The target is a Barstar (barnase inhibitor) domain-containing protein from Methanosphaera.

Target sequence: MKYLEINGKMIRKDPVYYLQDVLEYPEYDGSYDKIEQFLENIDEACEIHFINTKCIAGALLDVFISAGEKSDNLTVLIDD

Starting nanobody, numbered sequentially along the chain: QVQLVESGGGLVQPGGSLRLSCAASGFTLSDYALNWVRQPPGKGLEWVSGISAIFGFKTYADSVEGRFTIIRDNDKKMVYLQMTSLKTEDTAVYYCAREDAHIVLPFLEGLDVEGQGTQVTVSS

Predicted structure:
């Protein structure tokens, strides 16, 4: 089980670098399509927990939540 | 030609209520997250509230939480901001803004503010 925390305060200032680091996805270029594809291809049990979500663009939060609903491997939770 | 037209502002006393409207045209409203931002006199833009496109997650700045409600009506192509318990600190020009849908950007940098805004003045 892989556990990840995404902190909206870190997203707000430098989302691409922060996401590259947290997701271990150094080639990530900022595209919503690329993050969607990455999440669809997670092949081990993974929980992603969001905090400070008022600092996160609604589109980004939607993409993560949608991926969690579609995937047997991924659970996405809002812990605010 | 994407357009967001704000209306419903005015002069109110502290403790009063207003409902701001944002009429959307030139794009499919249901595809985009929408936000309210405001510009107090002599200051920069300040984020107020947002609503996500798919799941309708509503978010609020700490300074307005519990007092303001964001509402989306995709059928009417409208977004509203219901404001209650208004304070003098809420005095600002209010804008609605569409989020960028293609690239993840730092917050506020991804907000497209194009309208004239609507003035809210809270004064005794």
């Amino acid at each position: 089980m892989k556990y990840l925390e995404i902190n909206g305060k870190m997203i707000r200032k430098d989302p691409v670098y922060y996401l590259q680091d947290v997701l271990e996805y150094p080639e990530y270029d900022g595209s919503y399509d690329k993050i969607e594809q990455f999440l669809e291809n997670i092949d081990e049990a993974c929980e992603i927990h969001f905090i400070n979500t008022k600092c996160i663009a609604g589109a980004l939060l939607d993409v993560f939540i949608s991926a969690g609903e579609k995937s047997d491997n991924l659970t996405v939770l809002i812990d605010d | 030609q994407v357009q967001l037209v704000e209306s419903g502002g005015g002069l109110v006393q502290p403790g009063g209520s207003l409902r701001l409207s944002c009429a959307a045209s030139g794009f499919t409203l249901s595809d985009y997250a929408l936000n309210w931002v405001r510009q107090p006199p002599g200051k920069g833009l300040e984020w107020v509230s947002g609503i996500s496109a798919i799941f309708g997650f509503k978010t609020y700045a700490d300074s307005v939480e519990g007092r303001f409600t964001i509402i989306r009506d995709n059928d009417k192509k409208m977004v509203y901001l219901q404001m209650t318990s208004l304070k003098t600190e809420d005095t600002a020009v209010y804008y609605c803004a569409r989020e960028d849908a293609h690239i993840v950007l730092p917050f506020l940098e991804g907000l497209d503010v194009e309208g004239q805004g609507t003035q809210v003045t809270v004064s005794s």

All structures and binding changes described here are computed predictions rather than measurements.

Step 1 makes Ser52Asp and Phe57Arg in the starting nanobody, our first working design. Here's the deal: this variant is predicted to bind far worse. Binder Ser52 rests against target Gly58 and hydrogen-bonds to target Asp62, while Phe57 covers the target's Leu61, Ile65 and Ile78. The variant yields no reliable pose. Placing an acid beside an acid and a charge on a hydrophobic patch could both be costly.

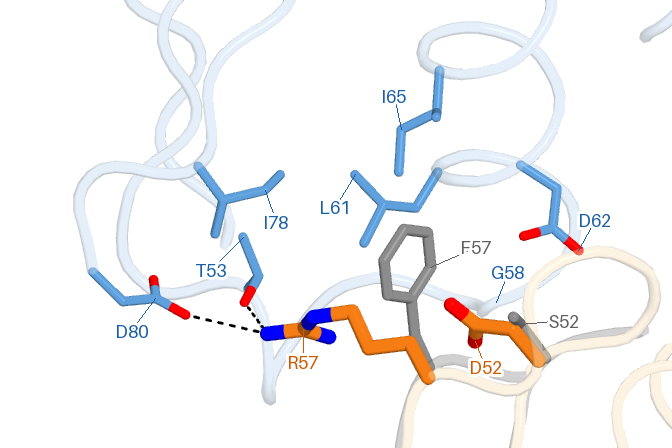
Ser52Asp and Phe57Arg, with old side chains in gray, new ones in orange, and target residues including Gly58, Leu61, Asp62 and Ile65 in blue. Dashes in these pictures mark polar contacts in a single prediction; the text counts only contacts that most of the models share.

If Val104Trp is introduced in step 2, the predicted verdict is a large impairment. Binder Val104 nestles among target Pro15, Gly30, Tyr32 and Leu60, and forms a backbone hydrogen bond with that glycine. With tryptophan the binder cannot be placed with confidence, probably because the double ring is too big for this space.

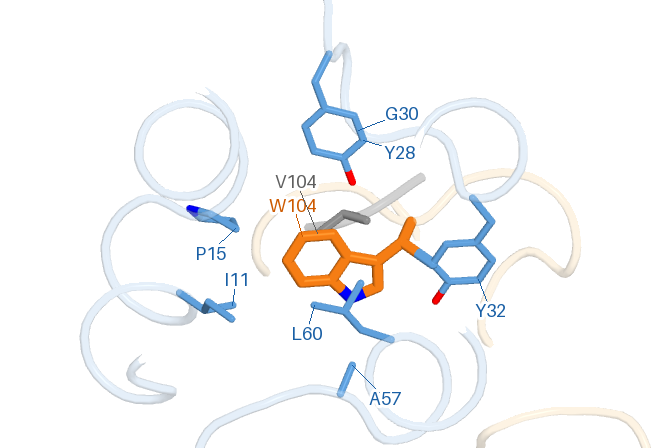
Val104Trp among target Pro15, Gly30, Tyr32 and Leu60.

Step 3, Ile103His with Pro106Glu, is one to drop: its computed binding is far worse. Binder Ile103 lies against target Gly30, and Pro106 against target Pro15. No dependable pose shows what replaces these contacts. Losing proline may loosen the loop and put a charge on a nonpolar surface, but the histidine could also contribute.

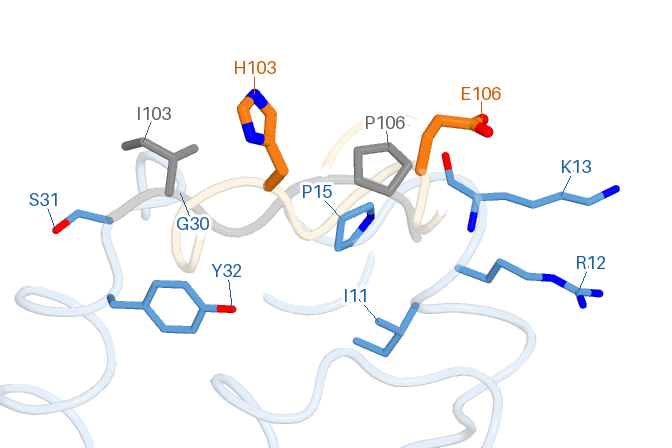
Ile103His and Pro106Glu, laid onto the earlier design's pose, near target Arg12, Pro15 and Gly30.

Step 4 pairs Ala101Ile with Val104Gln, and the story is much weaker predicted binding. Binder Ala101 only grazes target Tyr32, whereas Val104 sits in a largely hydrophobic niche. The new complex is too uncertain to read. A longer, polar glutamine plausibly suits that niche poorly, though extra bulk at 101 may matter too.

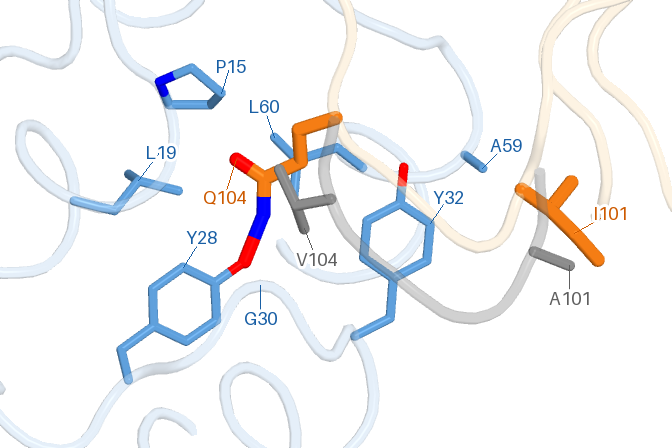
Ala101Ile and Val104Gln with target Pro15, Tyr32, Ala59 and Leu60.

If Thr59Val and Ile103Pro go in at step 5, binding is expected to suffer greatly. Binder Thr59 leans on target Lys54, and Ile103 on target Gly30; the variant has no trustworthy pose. Valine keeps threonine's shape but lacks its hydroxyl, while proline restricts the backbone. That restriction could disturb the flanking binder residues, His102 and Val104, which both hydrogen-bond to the target's backbone.

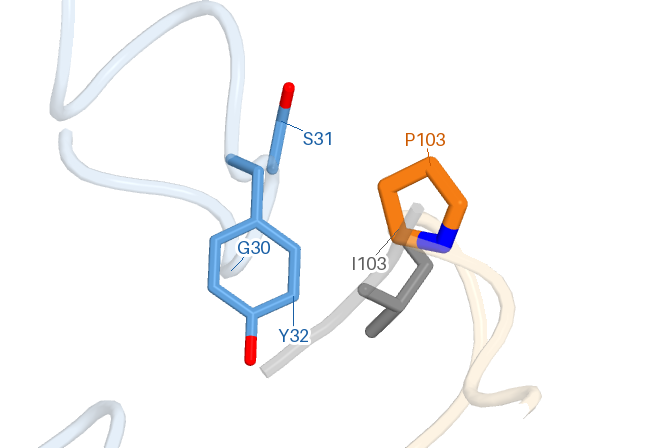
Ile103Pro, laid onto the earlier design's pose, beside target Gly30, Ser31 and Tyr32.

The Ser52Arg and Phe55Tyr variant of step 6 is a discard, modelled to bind far worse. Both original residues hydrogen-bond to target Asp62, Phe55 through its backbone, and the phenyl ring lies across target Asp62, Ile65, Ser66 and Glu69. The new contacts cannot be assigned reliably. Arginine may be too large for serine's place despite its complementary charge, but tyrosine's share of the loss is unknown.

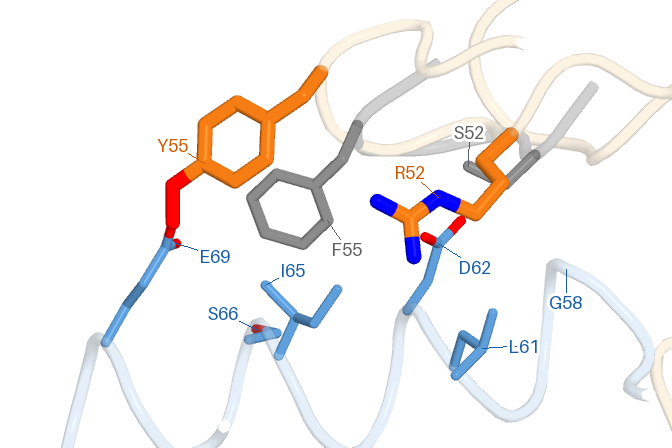
Ser52Arg and Phe55Tyr facing target Gly58, Asp62, Ile65, Ser66 and Glu69.

Here's how Phe107Pro fares in step 7: predicted binding falls sharply. Binder Phe107 presses against target Ile56 and Ala57, and no convincing pose emerges with proline. Its shorter reach and constrained backbone are both possible causes. The starting nanobody remains the working design.

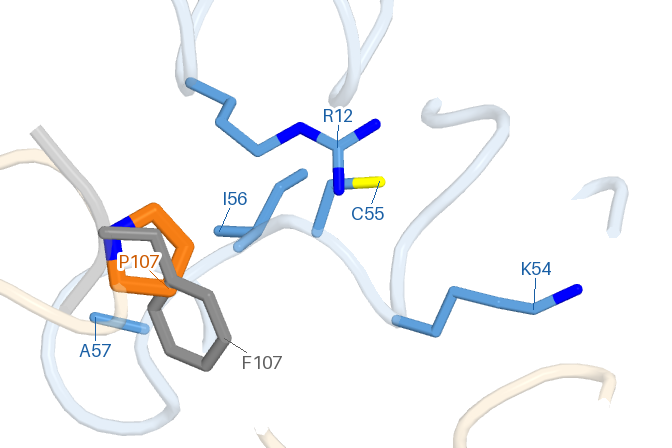
Phe107Pro near target Cys55, Ile56 and Ala57.

If Phe57Ile is introduced in step 8, the predicted verdict is improvement. Isoleucine keeps phenylalanine's contacts with target Leu61 and Ile65 but no longer reaches Ile78. Elsewhere, binder Phe107 picks up target Cys55. A compact, branched hydrophobe may fit this helix face more comfortably than a ring, even while touching less of the target. Ile57 joins the working design.

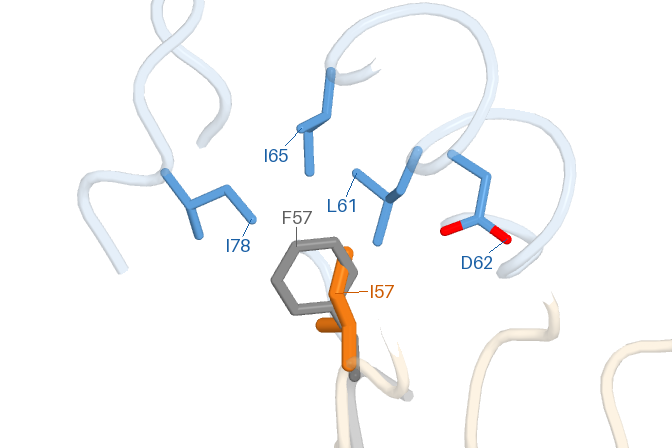
Phe57Ile against target Leu61, Asp62, Ile65 and Ile78.

The Phe55His variant of step 9 is a keeper, predicted to bind better. Histidine retains the backbone hydrogen bond to target Asp62 and the packing against Asp62, Ile65 and Ser66. It also forms side-chain hydrogen bonds to target Asp62 and Glu69, which phenylalanine's ring could only lie against. A polar ring seems well matched to a surface flanked by acids. The working design now carries His55 and Ile57.

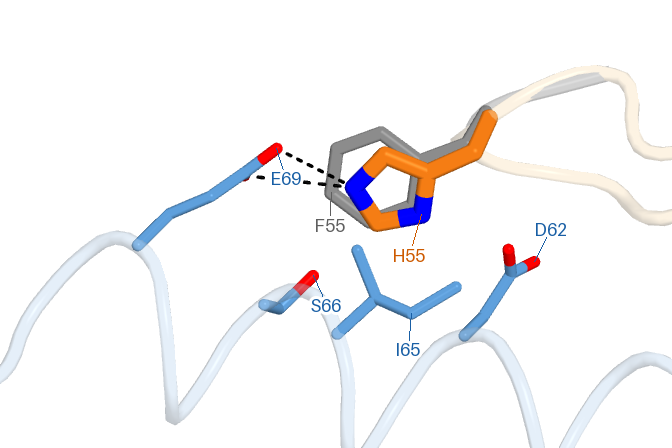
Phe55His alongside target Asp62, Ile65, Ser66 and Glu69.

Step 10 combines Ile57Phe with Phe107Pro, and the upshot is far worse computed binding. Phe57 regains target Ile78, but Pro107 touches target Arg12 in place of Cys55, Ile56 and Ala57. Binder Ala33 also loses target Gly58, while Val104 gains target Leu60. Steps 7 and 8 suggest that both mutations contribute, since each residue is the poorer choice when compared alone.

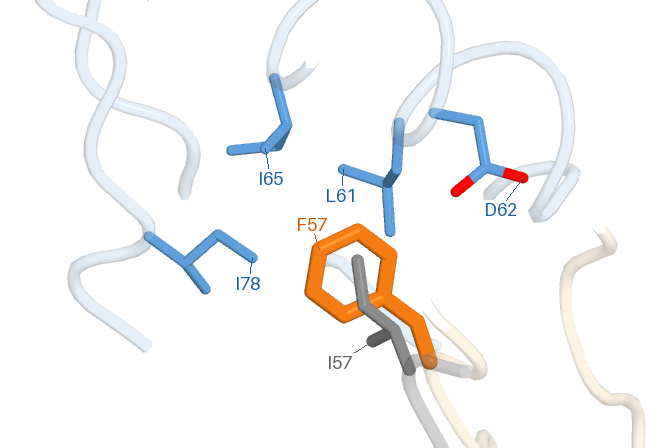
Ile57Phe with target Leu61, Asp62, Ile65 and Ile78.

If Ile103Asn is made in step 11, the prediction is essentially no change. Isoleucine sits against target Gly30, whereas asparagine merely brushes Gly30, Ser31 and Tyr32. Binder Val104 trades packing against target Gly30 for Leu19, and Phe107 leaves target Ile56 and Ala57 for packing and a backbone hydrogen bond with Arg12. These gains and losses may cancel. The working design keeps Ile103.

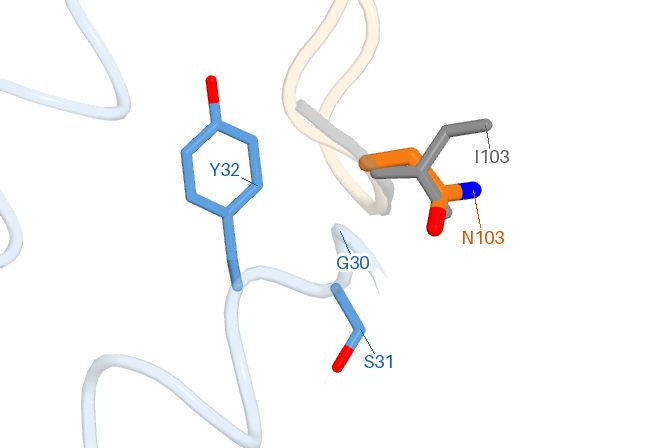
Ile103Asn beside target Gly30, Ser31 and Tyr32.

Step 12, Ala101Leu with Phe107Ala, is one to set aside, with far worse binding expected. Leucine adds bulk where binder Ala101 scarcely meets target Tyr32, and alanine removes the ring that covers target Cys55, Ile56 and Ala57. No reliable pose is available, so crowding, lost packing or both could be responsible.

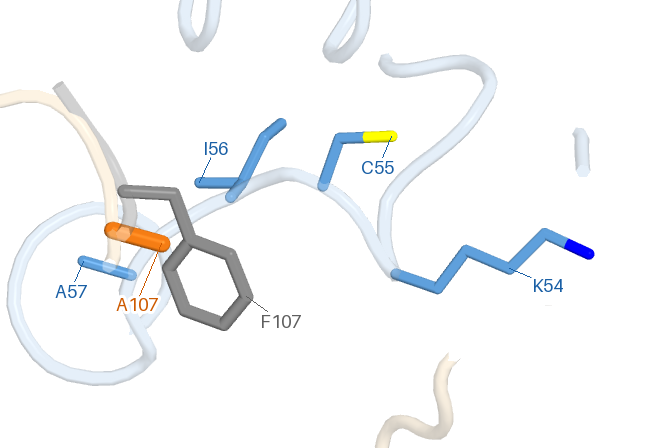
Phe107Ala near target Lys54, Cys55, Ile56 and Ala57.

So here's the deal with His55Asn in step 13: it is predicted to bind far worse. Asparagine keeps the backbone and side-chain hydrogen bonds to target Asp62, but bonds to Ser66 instead of Glu69. It still lies against target Ile65, yet loses histidine's packing with Asp62 and Ser66. Hydrogen bonding alone appears insufficient here, and the ring's surface and reach probably matter too.

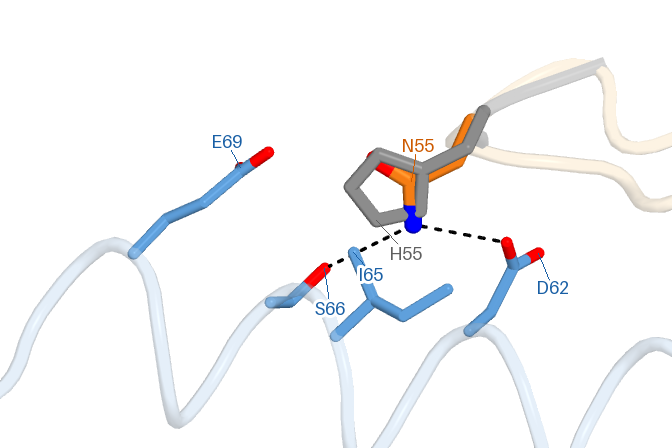
His55Asn facing target Asp62, Ile65, Ser66 and Glu69.

If His55Arg is introduced in step 14, the modelled verdict is severe impairment. Histidine bridges target Asp62 and Glu69, so a positive charge might seem a natural fit, yet the arginine variant cannot be confidently positioned. Its long, flexible chain may be unable to reproduce the geometry of the compact ring. His55 stays.

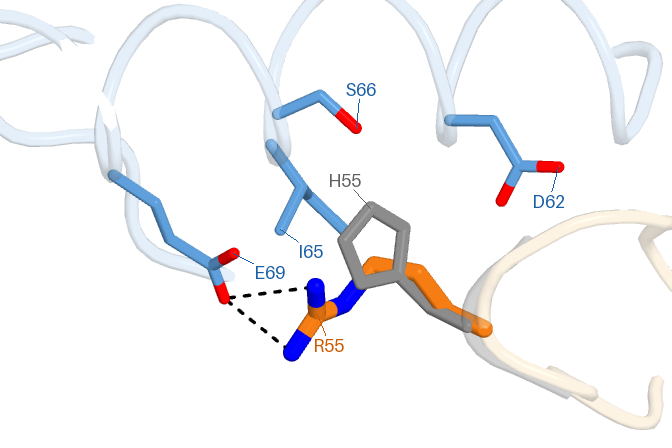
His55Arg with target Asp62, Ile65, Ser66 and Glu69.

The Val104Asn variant of step 15 is a drop, predicted to bind worse. Like valine, asparagine contacts target Pro15 and Tyr32 and keeps the backbone bond to Gly30. Its packing shifts from target Gly30 to Leu60, and it adds a hydrogen bond to target Tyr32. Binder Phe107 meanwhile exchanges target Ala57 for Arg12. The added bond may not repay the cost of stripping water from an amide in a hydrophobic niche.

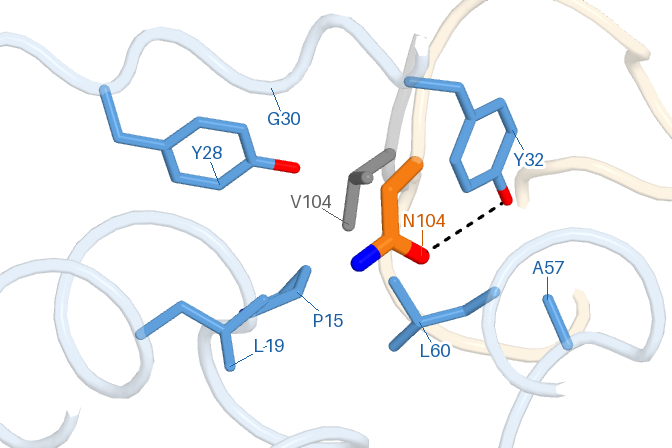
Val104Asn among target Pro15, Gly30, Tyr32 and Leu60.

Step 16 brings Asp100Asn together with Phe107Ile, and the result is better predicted binding. Binder Asp100 only skims target Tyr32 and Ala59, and Asn100 skims just the tyrosine. Ile107 holds on to target Cys55 and Ala57 but gives up Ile56. Elsewhere, binder Trp47 gains target Cys55, the Tyr60 backbone bonds to target Lys54, and Ile103 gains target Ser31, while Val104 loses its packing against target Gly30. Isoleucine may let the binder settle more closely, and removing a negative charge may help against an acidic target, but neither mutation is tested alone. Both are carried forward.

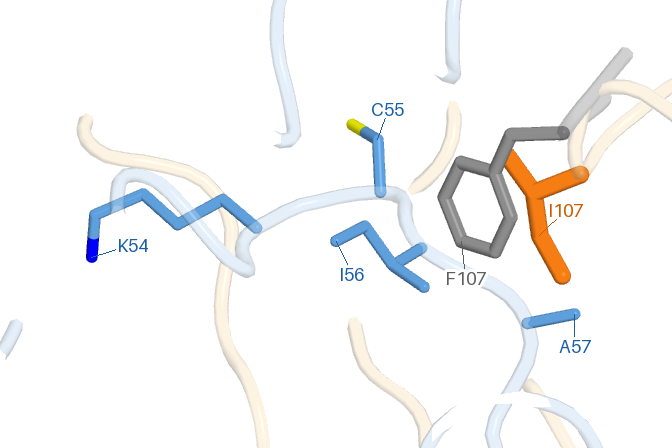
Phe107Ile against target Lys54, Cys55, Ile56 and Ala57.

The best design of the series carries Phe55His, Phe57Ile, Asp100Asn and Phe107Ile. It is predicted to bind far better than the starting nanobody, and its interface is modelled with confidence.

Final sequence: QVQLVESGGGLVQPGGSLRLSCAASGFTLSDYALNWVRQPPGKGLEWVSGISAIHGIKTYADSVEGRFTIIRDNDKKMVYLQMTSLKTEDTAVYYCARENAHIVLPILEGLDVEGQGTQVTVSS

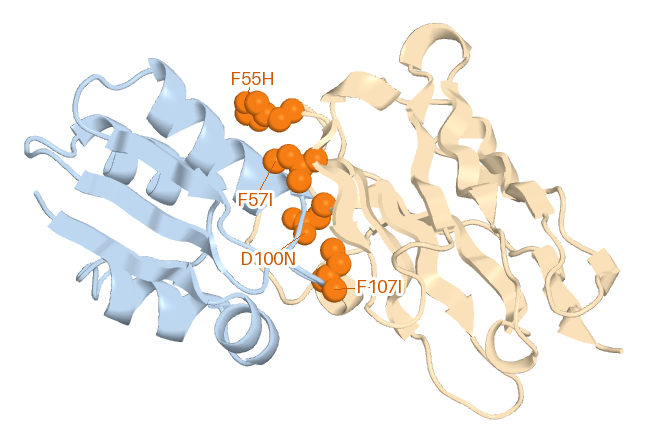
The whole final complex, with the target in pale blue, the binder in pale orange and the side chains that differ from the start as orange spheres.

Along the target helix from Gly58 to Glu69, the predictions favor compact side chains matched to the local chemistry. Binder position 55 does best with histidine, which both packs against the helix and hydrogen-bonds to target Asp62 and Glu69. Position 57 prefers isoleucine to phenylalanine over target Leu61 and Ile65. The small Ser52 and the backbones of binder Ala53 and Ile54 also hold target Asp62, while binder Glu99 bonds to the backbone at the start of the helix.

In the binder's long loop, the predictions favor a small hydrophobe, valine, at 104, with His102 and Val104 bonding backbone to backbone with target Tyr32 and Gly30. They also favor isoleucine at 107 against target Cys55 and Ala57, at least alongside Asn100, while position 103 tolerates asparagine. Outside that loop, the binder's own Asp62 and Glu65 form salt bridges with target Lys54, though neither is varied here.

The predictions argue against tryptophan or asparagine at binder position 104, asparagine or arginine at 55, and proline at 107. Charged residues at 52, 57 or 106, larger ones at 101, proline at 103 and alanine at 107 are also suspect, although they appear only in paired mutations. On this target, an added hydrogen bond or a complementary charge seems unlikely to pay unless the side chain also fits its surroundings.